# Reading a nanobody's interface with a Ttd14-type AAA domain

## The surface to be covered

The target is a NadR/Ttd14 AAA domain-containing protein from Bacteroidota. The binder, a nanobody, covers a mostly helical face of it, edged by loops. The patch is mixed: greasy side chains sit among acids, a basic residue and several aromatic rings. What is reported here is a computed change in binding, never a measured one, and the structures are computed too.

Target sequence: MKYQNENFYILTGGPGVGKTSVLNELEKSGYTVMPETARAIIKEQMATGGEALPWKSKEIYMQLMVEASAESYREAISKNSLLPVFFDRGILDAVCYARMVGLDLSNEIQEIAEHYQYNTKIFIFPPWQAIYETDEERKQDWKEAEATFEAMKKTYQDYGYEIIEVPKDTVEKRKEFIINRIKQNTSDED

Starting binder sequence: DVQLVESGGGLVQAGGSLGLSCAASGTFLVVLDAGWYRQAPGKQREMVATSLTETMLRYADSAKGRFTISRDNAKNTVYLQMNSLKPEDTAVYYCNYLIVTPRGVNEEYWGQGTQVTVSS

Predicted complex (target, then binder):
């Protein structure tokens, strides 16, 4: 394997932005996709009566996100893929969560965030404003979606990543956009 | 170019103890993650214990309460203390390191493995 972290691409964004559909199409096209860890953490904690849930203990939940994301990263390295590997969120999504809920990061977590490196190009899926502007409750949800989106961008940028917004389009066009940007990135690195 | 030097292993009676160690040497910037895996005959390799940091440790259910992973970042060495050993712990044990190369690329390295045999 050559330049393995340069082969690891993050797809991120808030809920309901079409990210999952694009990841499914990338997997059908033969790419390796590392699934989101947050949903699995919540399911396990609820089944076992654990306290690492966002509404019970924000710090423990964040720590589990970091651990699960690091494990996902290790699994991707072990697969030793010659093709791009796409991650449904990454370690910095846990850092973003910590920032948004007011948690301080331990030195240990900061070291993980700095050294578990992905490709510098981060694909982010923006929220769709039109969905949110139909009533008062949805306007407030839009403010939260926009704040989450901006916090994600800033968190990744603070760690030296370049944000690439995936255009609002069909699933197929979004997939093509991502693949084309990856081809340009590979050519530029020659 | 990184070299892993494993030590420990061998034959022990059920209920006994063994300590494993694995030192990383060579050209690299930092150790990110270290751990121990094992493979019994006819089985897939499985995680035994990992150390994401000196304090963020994870254990397989089969190892909890009996095995202790620790690491010394100054020596780039990871340890596995195995107590109350059972015949089902018989396997080849592999250390595993995730490291950052001088180019800033994260790479995985495996030890050659050491046999642990627990007789009844």

Binder residues are counted straight along the chain shown, not by an antibody numbering scheme. On the target, one helical stretch offers Q63, V66, E67, A70, E71, Y73, R74, I77 and S78. Another offers E108, I109, I112 and H115. The loops add Y3, N5, Y116 and Q117. The binder meets them with three loops, CDR1, CDR2 and CDR3. Each step below mutates the template, meaning the best design so far.

## CDR1, beside H115 and R74

V30, in CDR1, rests against the target's H115. Does V30L do anything to binding at all?

Yes, it is predicted to strengthen it, so L30 joins the template. L30 keeps the contact with H115, and the binder's L98 now also touches R74. Leucine's extra bulk probably fills the space beside H115 a little better.

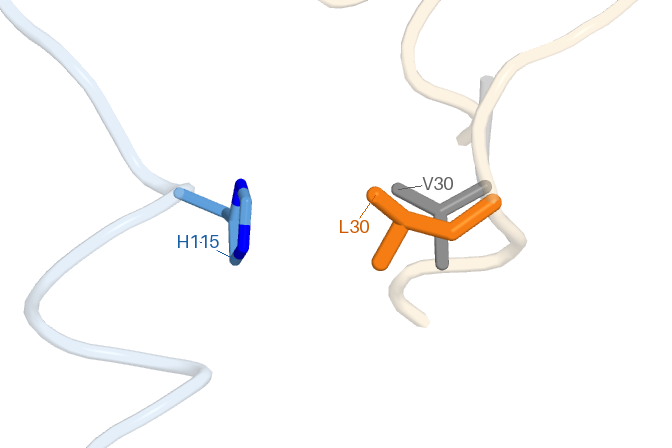
V30L beside the target's H115, with the old side chain gray, the new one orange and the target's residue blue. Each close-up shows one of several predicted models, with close polar atoms joined by dashes; some don't hold up in repeat predictions, and the text doesn't count them.

D33, also in CDR1, forms a salt bridge with the target's R74 and a hydrogen bond with Y116. R58, in CDR2, forms a salt bridge with E71. Before D33R and R58S go on the order sheet together, tell me: do they hurt binding to the target?

Yes, predicted binding suffers badly, and the template stays as it was. The model no longer settles on a reliable arrangement, so there are no new contacts to read. R33 would bring positive charge towards R74, and S58 cannot pair with E71. Either could be the cause, and this step cannot separate them.

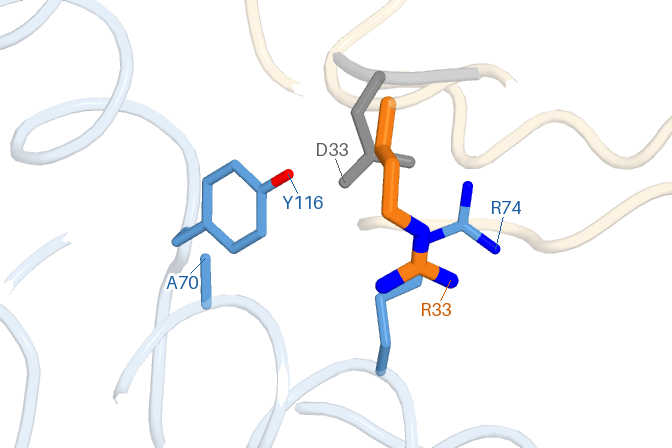
D33R laid onto the earlier design's pose, near the target's A70, R74 and Y116.

## The Y3 loop and the E71 side

R103, in CDR3, packs against the target's Y3 and hydrogen-bonds to it. After R103S, does the binder bind the target more or less avidly?

Less avidly, by prediction, and the mutation is dropped. S103 has no lasting contact with the target, probably because it is too short to reach Y3. Two contacts with R74, from the binder's L98 and E108, disappear as well.

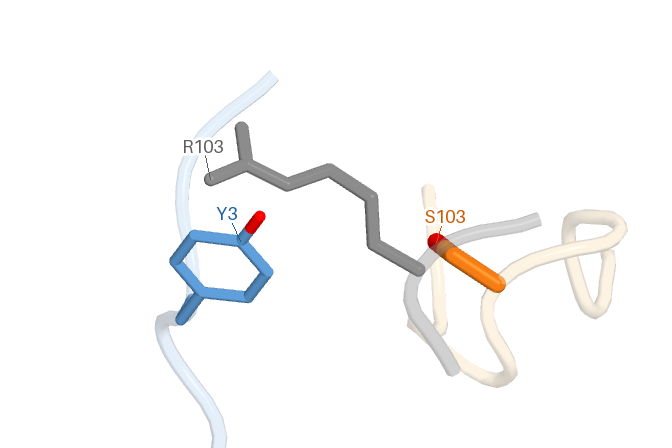
R103S near the target's Y3.

R58 is back in place, paired with the target's E71. Would you be able to tell me whether R58L, on its own, damages the interface?

Yes, binding is predicted to suffer heavily, and R58 stays. Again the model gives no dependable placement. Leucine has bulk but no charge, so E71 likely loses its partner.

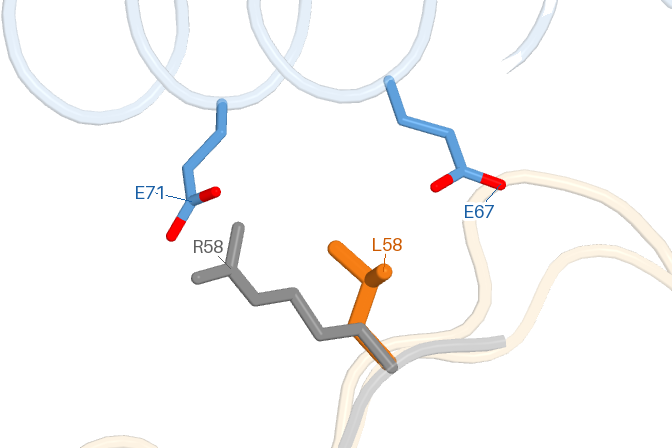
R58L laid onto the earlier design's pose, near the target's E67 and E71.

T53, in CDR2, packs against the target's E108. N106, in CDR3, hydrogen-bonds to Y73 and to the backbone of H115. Do T53L and N106L together do anything to binding at all?

Yes, they are predicted to weaken it greatly, and neither is kept. The interface cannot be modelled with confidence. Leucine's side chain cannot form the hydrogen bonds that N106 makes, which may matter here, but T53L came along too and the blame cannot be divided.

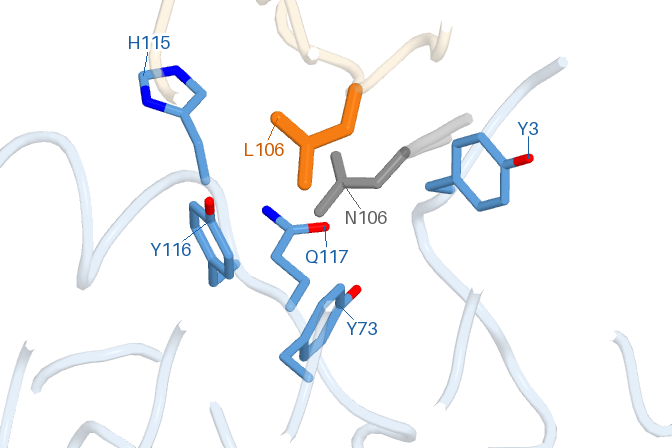
N106L near the target's Y3, Y73, H115, Y116 and Q117.

Return to R58 and its salt bridge with the target's E71. Asparagine is polar, but uncharged and shorter. Before R58N goes on the order sheet, tell me: does it hurt binding?

Yes, the predicted loss is large, and the template is unchanged. N58 makes only marginal contact with E71, and the binder's E108 also loses its salt bridge with R74. Polarity alone seems not to replace arginine's charge and length.

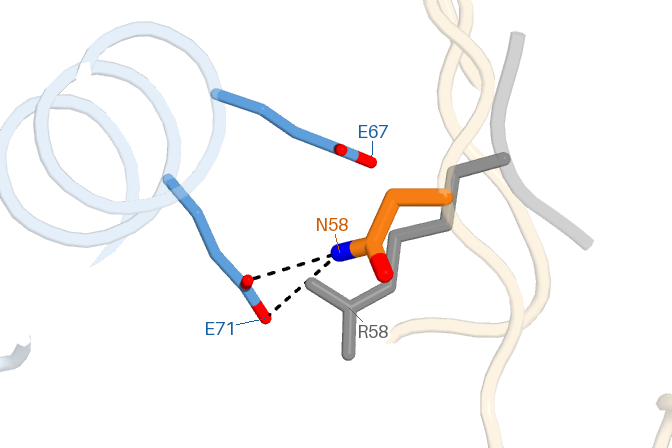
R58N near the target's E67 and E71.

## Greasy contacts of CDR1 and CDR2

L32, in CDR1, packs against the target's H115 and Y116. After L32Y, which swaps a compact greasy side chain for a larger aromatic one, does the binder bind more or less avidly?

Much less avidly, the prediction says, so L32 remains. No trustworthy pose emerges to show where Y32 goes. The likeliest reading is that tyrosine is too big, or too polar, for this spot.

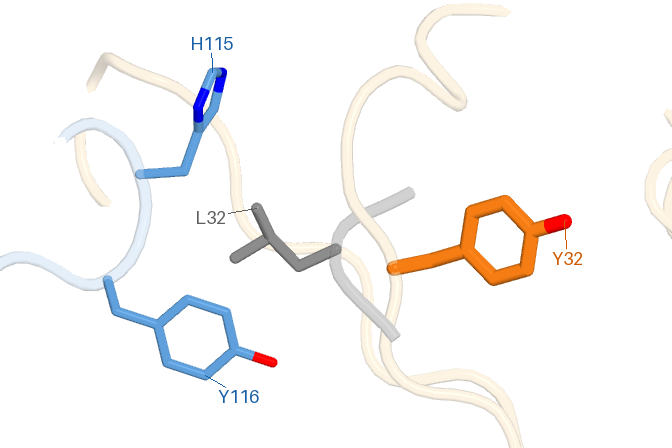
L32Y near the target's H115 and Y116.

M56, in CDR2, lies against the target's Q63 and E67. Would you be able to tell me whether M56Y damages the interface?

Yes, binding is predicted to suffer severely, and M56 stays. Yet Y56 keeps both contacts and adds I109. Elsewhere, the binder's L98 and E108 lose their contacts with R74. Those losses may contribute, but the contacts do not fully explain so large a drop.

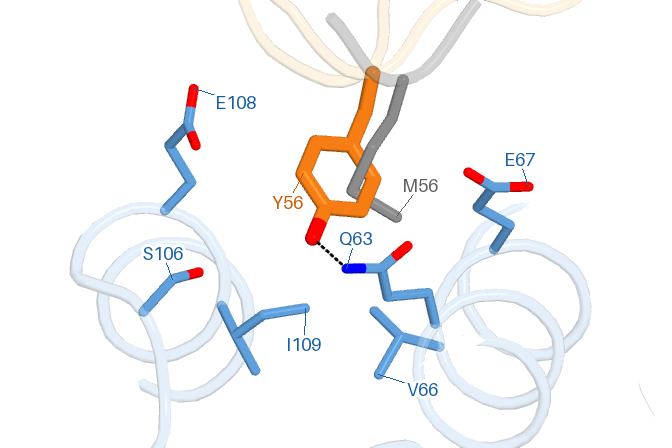
M56Y near the target's Q63, V66, E67, S106, E108 and I109.

## CDR3 between R74 and S78

The binder's E108, in CDR3, forms a salt bridge with the target's R74, packs on I77 and hydrogen-bonds to S78. R103 still holds Y3. Do R103S and E108D together do anything to binding at all?

Yes, they are predicted to weaken it greatly, and the template stands. S103 again finds no stable partner. D108 keeps the salt bridge but loses I77 and S78, plausibly because aspartate is shorter. The drop is steeper than with R103S alone, which hints that E108D adds harm without proving it.

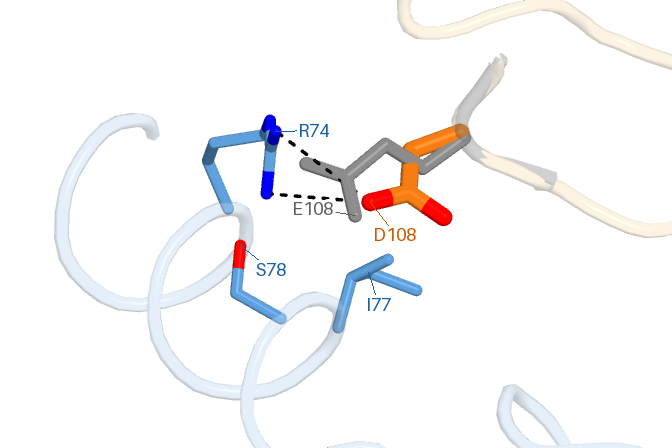
The binder's E108D near the target's R74, I77 and S78.

Now the same binder residue changes alone, from an acid to a greasy side chain. Before E108L goes on the order sheet, tell me: does it hurt binding?

No, it is predicted to be essentially neutral, and the template keeps E108. L108 packs on R74, I77 and S78, while the salt bridge and hydrogen bond are gone. Greasy contact probably makes up for the lost polar ones.

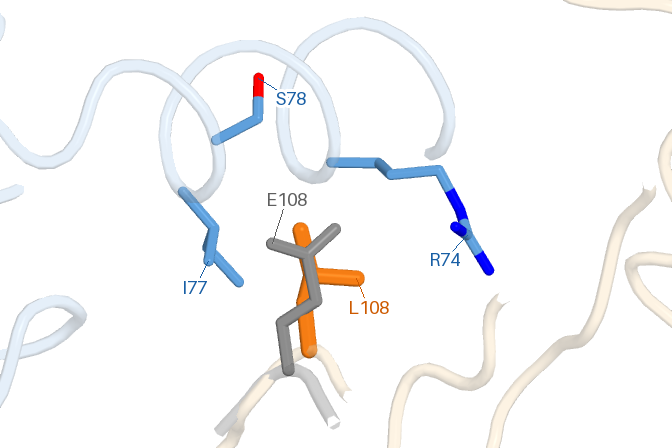
The binder's E108L near the target's R74, I77 and S78.

## The CDR2 floor

L52, in CDR2, packs on the target's E67, A70, I112 and Y116. Nearby, the binder's E54 lies at the margin of the target's E108. After L52V and E54D, does the binder bind more or less avidly?

Far less avidly, by prediction, and both mutations are dropped. V52 touches only A70 and I112, as might be expected of a smaller side chain. D54 sits close to E108, negative beside negative. Contacts around R74 also reshuffle, so the cost cannot be assigned to one mutation.

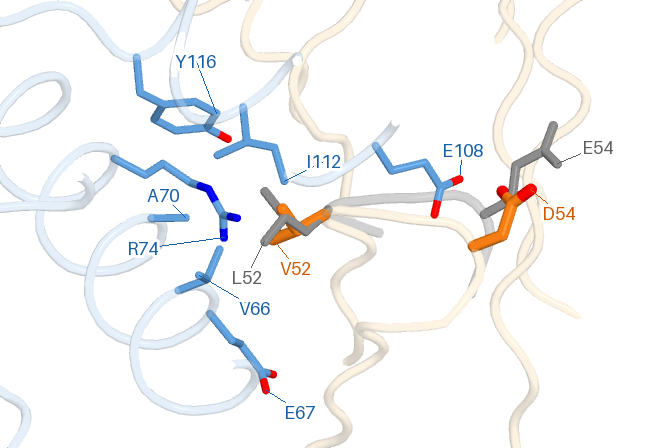
L52V and E54D near the target's V66, E67, A70, R74, E108, I112 and Y116.

## Polar and greasy changes across CDR2 and CDR3

T55, in CDR2, makes slight contact with the target's E108, and V100, in CDR3, has no steady contact at all. Would you be able to tell me whether T55S and V100Q together damage the interface?

No, they are predicted to benefit binding, and both enter the template. S55 hydrogen-bonds to E108. Q100 packs on Y3 and hydrogen-bonds to H115, at both its side chain and its backbone. These new polar contacts probably outweigh some lost around R74 and I77, though the pair's gain cannot be split.

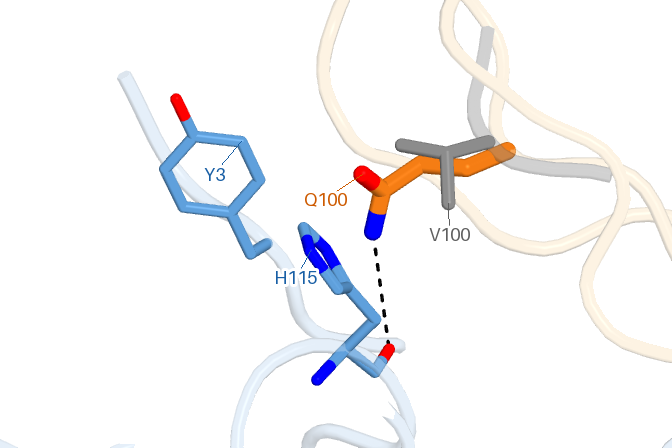
V100Q near the target's Y3 and H115.

V105, in CDR3, only grazes the target's Q4 and N5. The binder's E108 now touches S78 alone, by packing and a hydrogen bond. Do V105I and E108I together do anything to binding at all?

Yes, they are predicted to strengthen it, and the template takes both. I105 packs on Y3, and I108 packs on R74 and I77. The larger or greasier side chains likely cover more surface, even as L52 and L98 give up some contacts. Which mutation matters more is unknown.

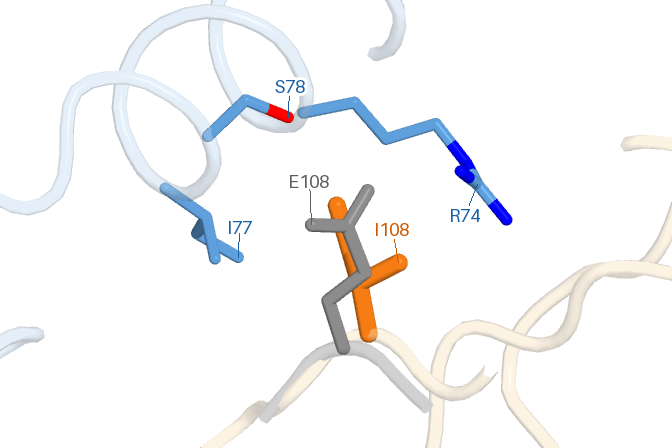
The binder's E108I near the target's R74, I77 and S78.

## The neighbours of R74 and E108

Y97, in CDR3, has only a faint contact with the target's R74. Before Y97M goes on the order sheet, tell me: does it hurt binding?

No, it is predicted to be essentially neutral, and Y97 stays in the template. M97 touches R74 just as faintly. R58 switches its salt bridge from E71 to the neighbouring acid E67, and L98 gains Y73. A side chain with so little contact probably has little to lose.

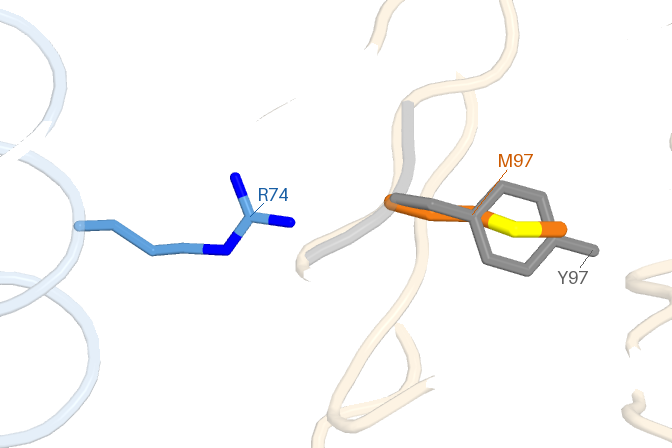
Y97M near the target's R74.

S55 holds its hydrogen bond to the target's E108. After S55N, does the binder bind more or less avidly?

Apparently neither: predicted binding looks unchanged, and S55 is retained. N55 keeps the hydrogen bond and adds packing on E108. Both side chains are small and polar, which probably explains the tie.

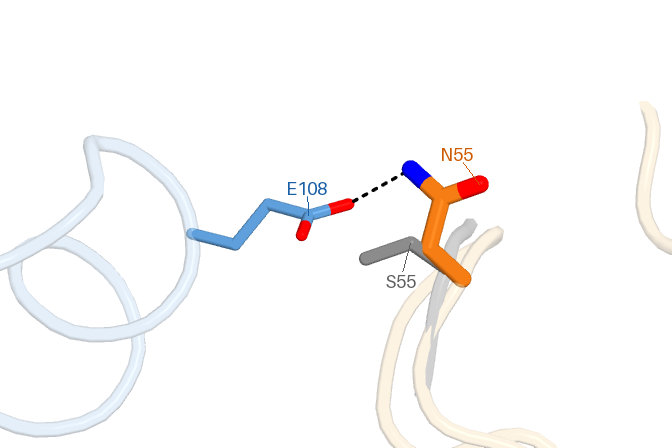
S55N near the target's E108.

I108 packs on the target's R74 and I77, with Y97 close by. Would you be able to tell me whether Y97K and I108R together damage the interface?

Yes, binding is predicted to suffer greatly, and the template survives intact. The whole pose shifts. K97 has no steady contact, and R108 hydrogen-bonds to S78 but no longer packs on R74 or I77. Adding positive charge near R74 is a likely problem, though the two mutations cannot be told apart.

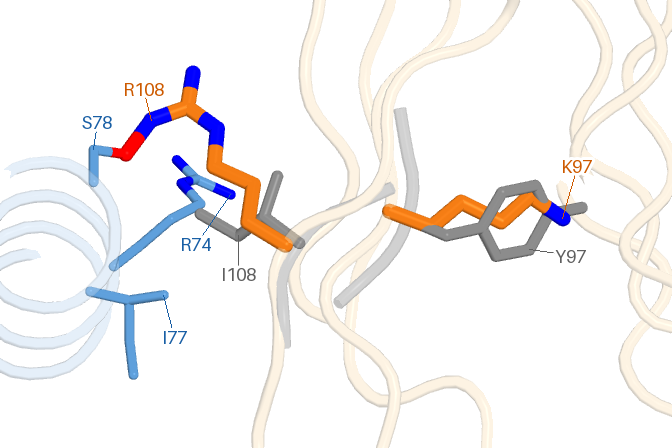
Y97K and I108R near the target's R74, I77 and S78.

## The finished interface

The best design carries V30L, T55S, V100Q, V105I and E108I, and is predicted to bind far better than the start.

Final binder sequence: DVQLVESGGGLVQAGGSLGLSCAASGTFLLVLDAGWYRQAPGKQREMVATSLTESMLRYADSAKGRFTISRDNAKNTVYLQMNSLKPEDTAVYYCNYLIQTPRGINEIYWGQGTQVTVSS

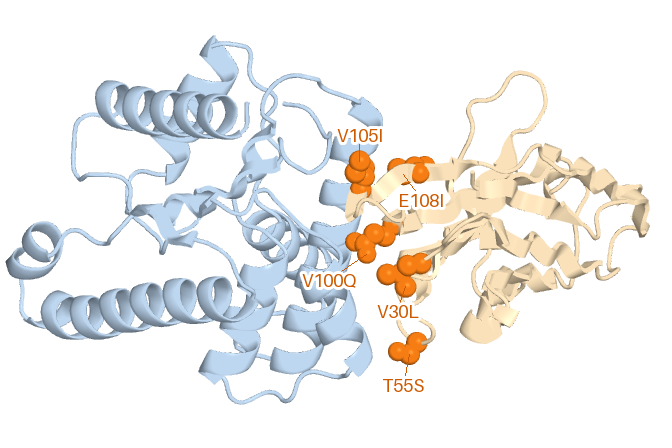
The whole final complex, target pale blue and binder pale orange, with the side chains that differ from the start as orange spheres.

## What this target wants from a binder

The predictions favor a long positive side chain at position 58, facing E71: leucine and asparagine each fail there alone. They favor a compact greasy residue beside H115, with leucine at both 30 and 32, and methionine rather than tyrosine at 56.

At 55, a small polar side chain suits the target's E108, with serine and asparagine level. Glutamine at 100 looks useful for reaching H115, though it was tested only alongside T55S.

Position 108 accepts grease near R74 and I77. Leucine equals glutamate in an earlier template, and isoleucine arrives in a winning pair. Aspartate and arginine appear only in losing pairs, so avoiding them is sensible but less certain. Position 97 tolerates methionine.

Near Y3, R103 matters in an early template, while in the final model I105 makes that contact, so R103's present importance is open. Keeping D33 opposite R74, L52 on its greasy floor and N106 at its hydrogen bonds is also favored, but each was tested only in a pair. Above all, the predictions warn against removing the charge that answers E71, and suggest caution about adding positive charge near R74.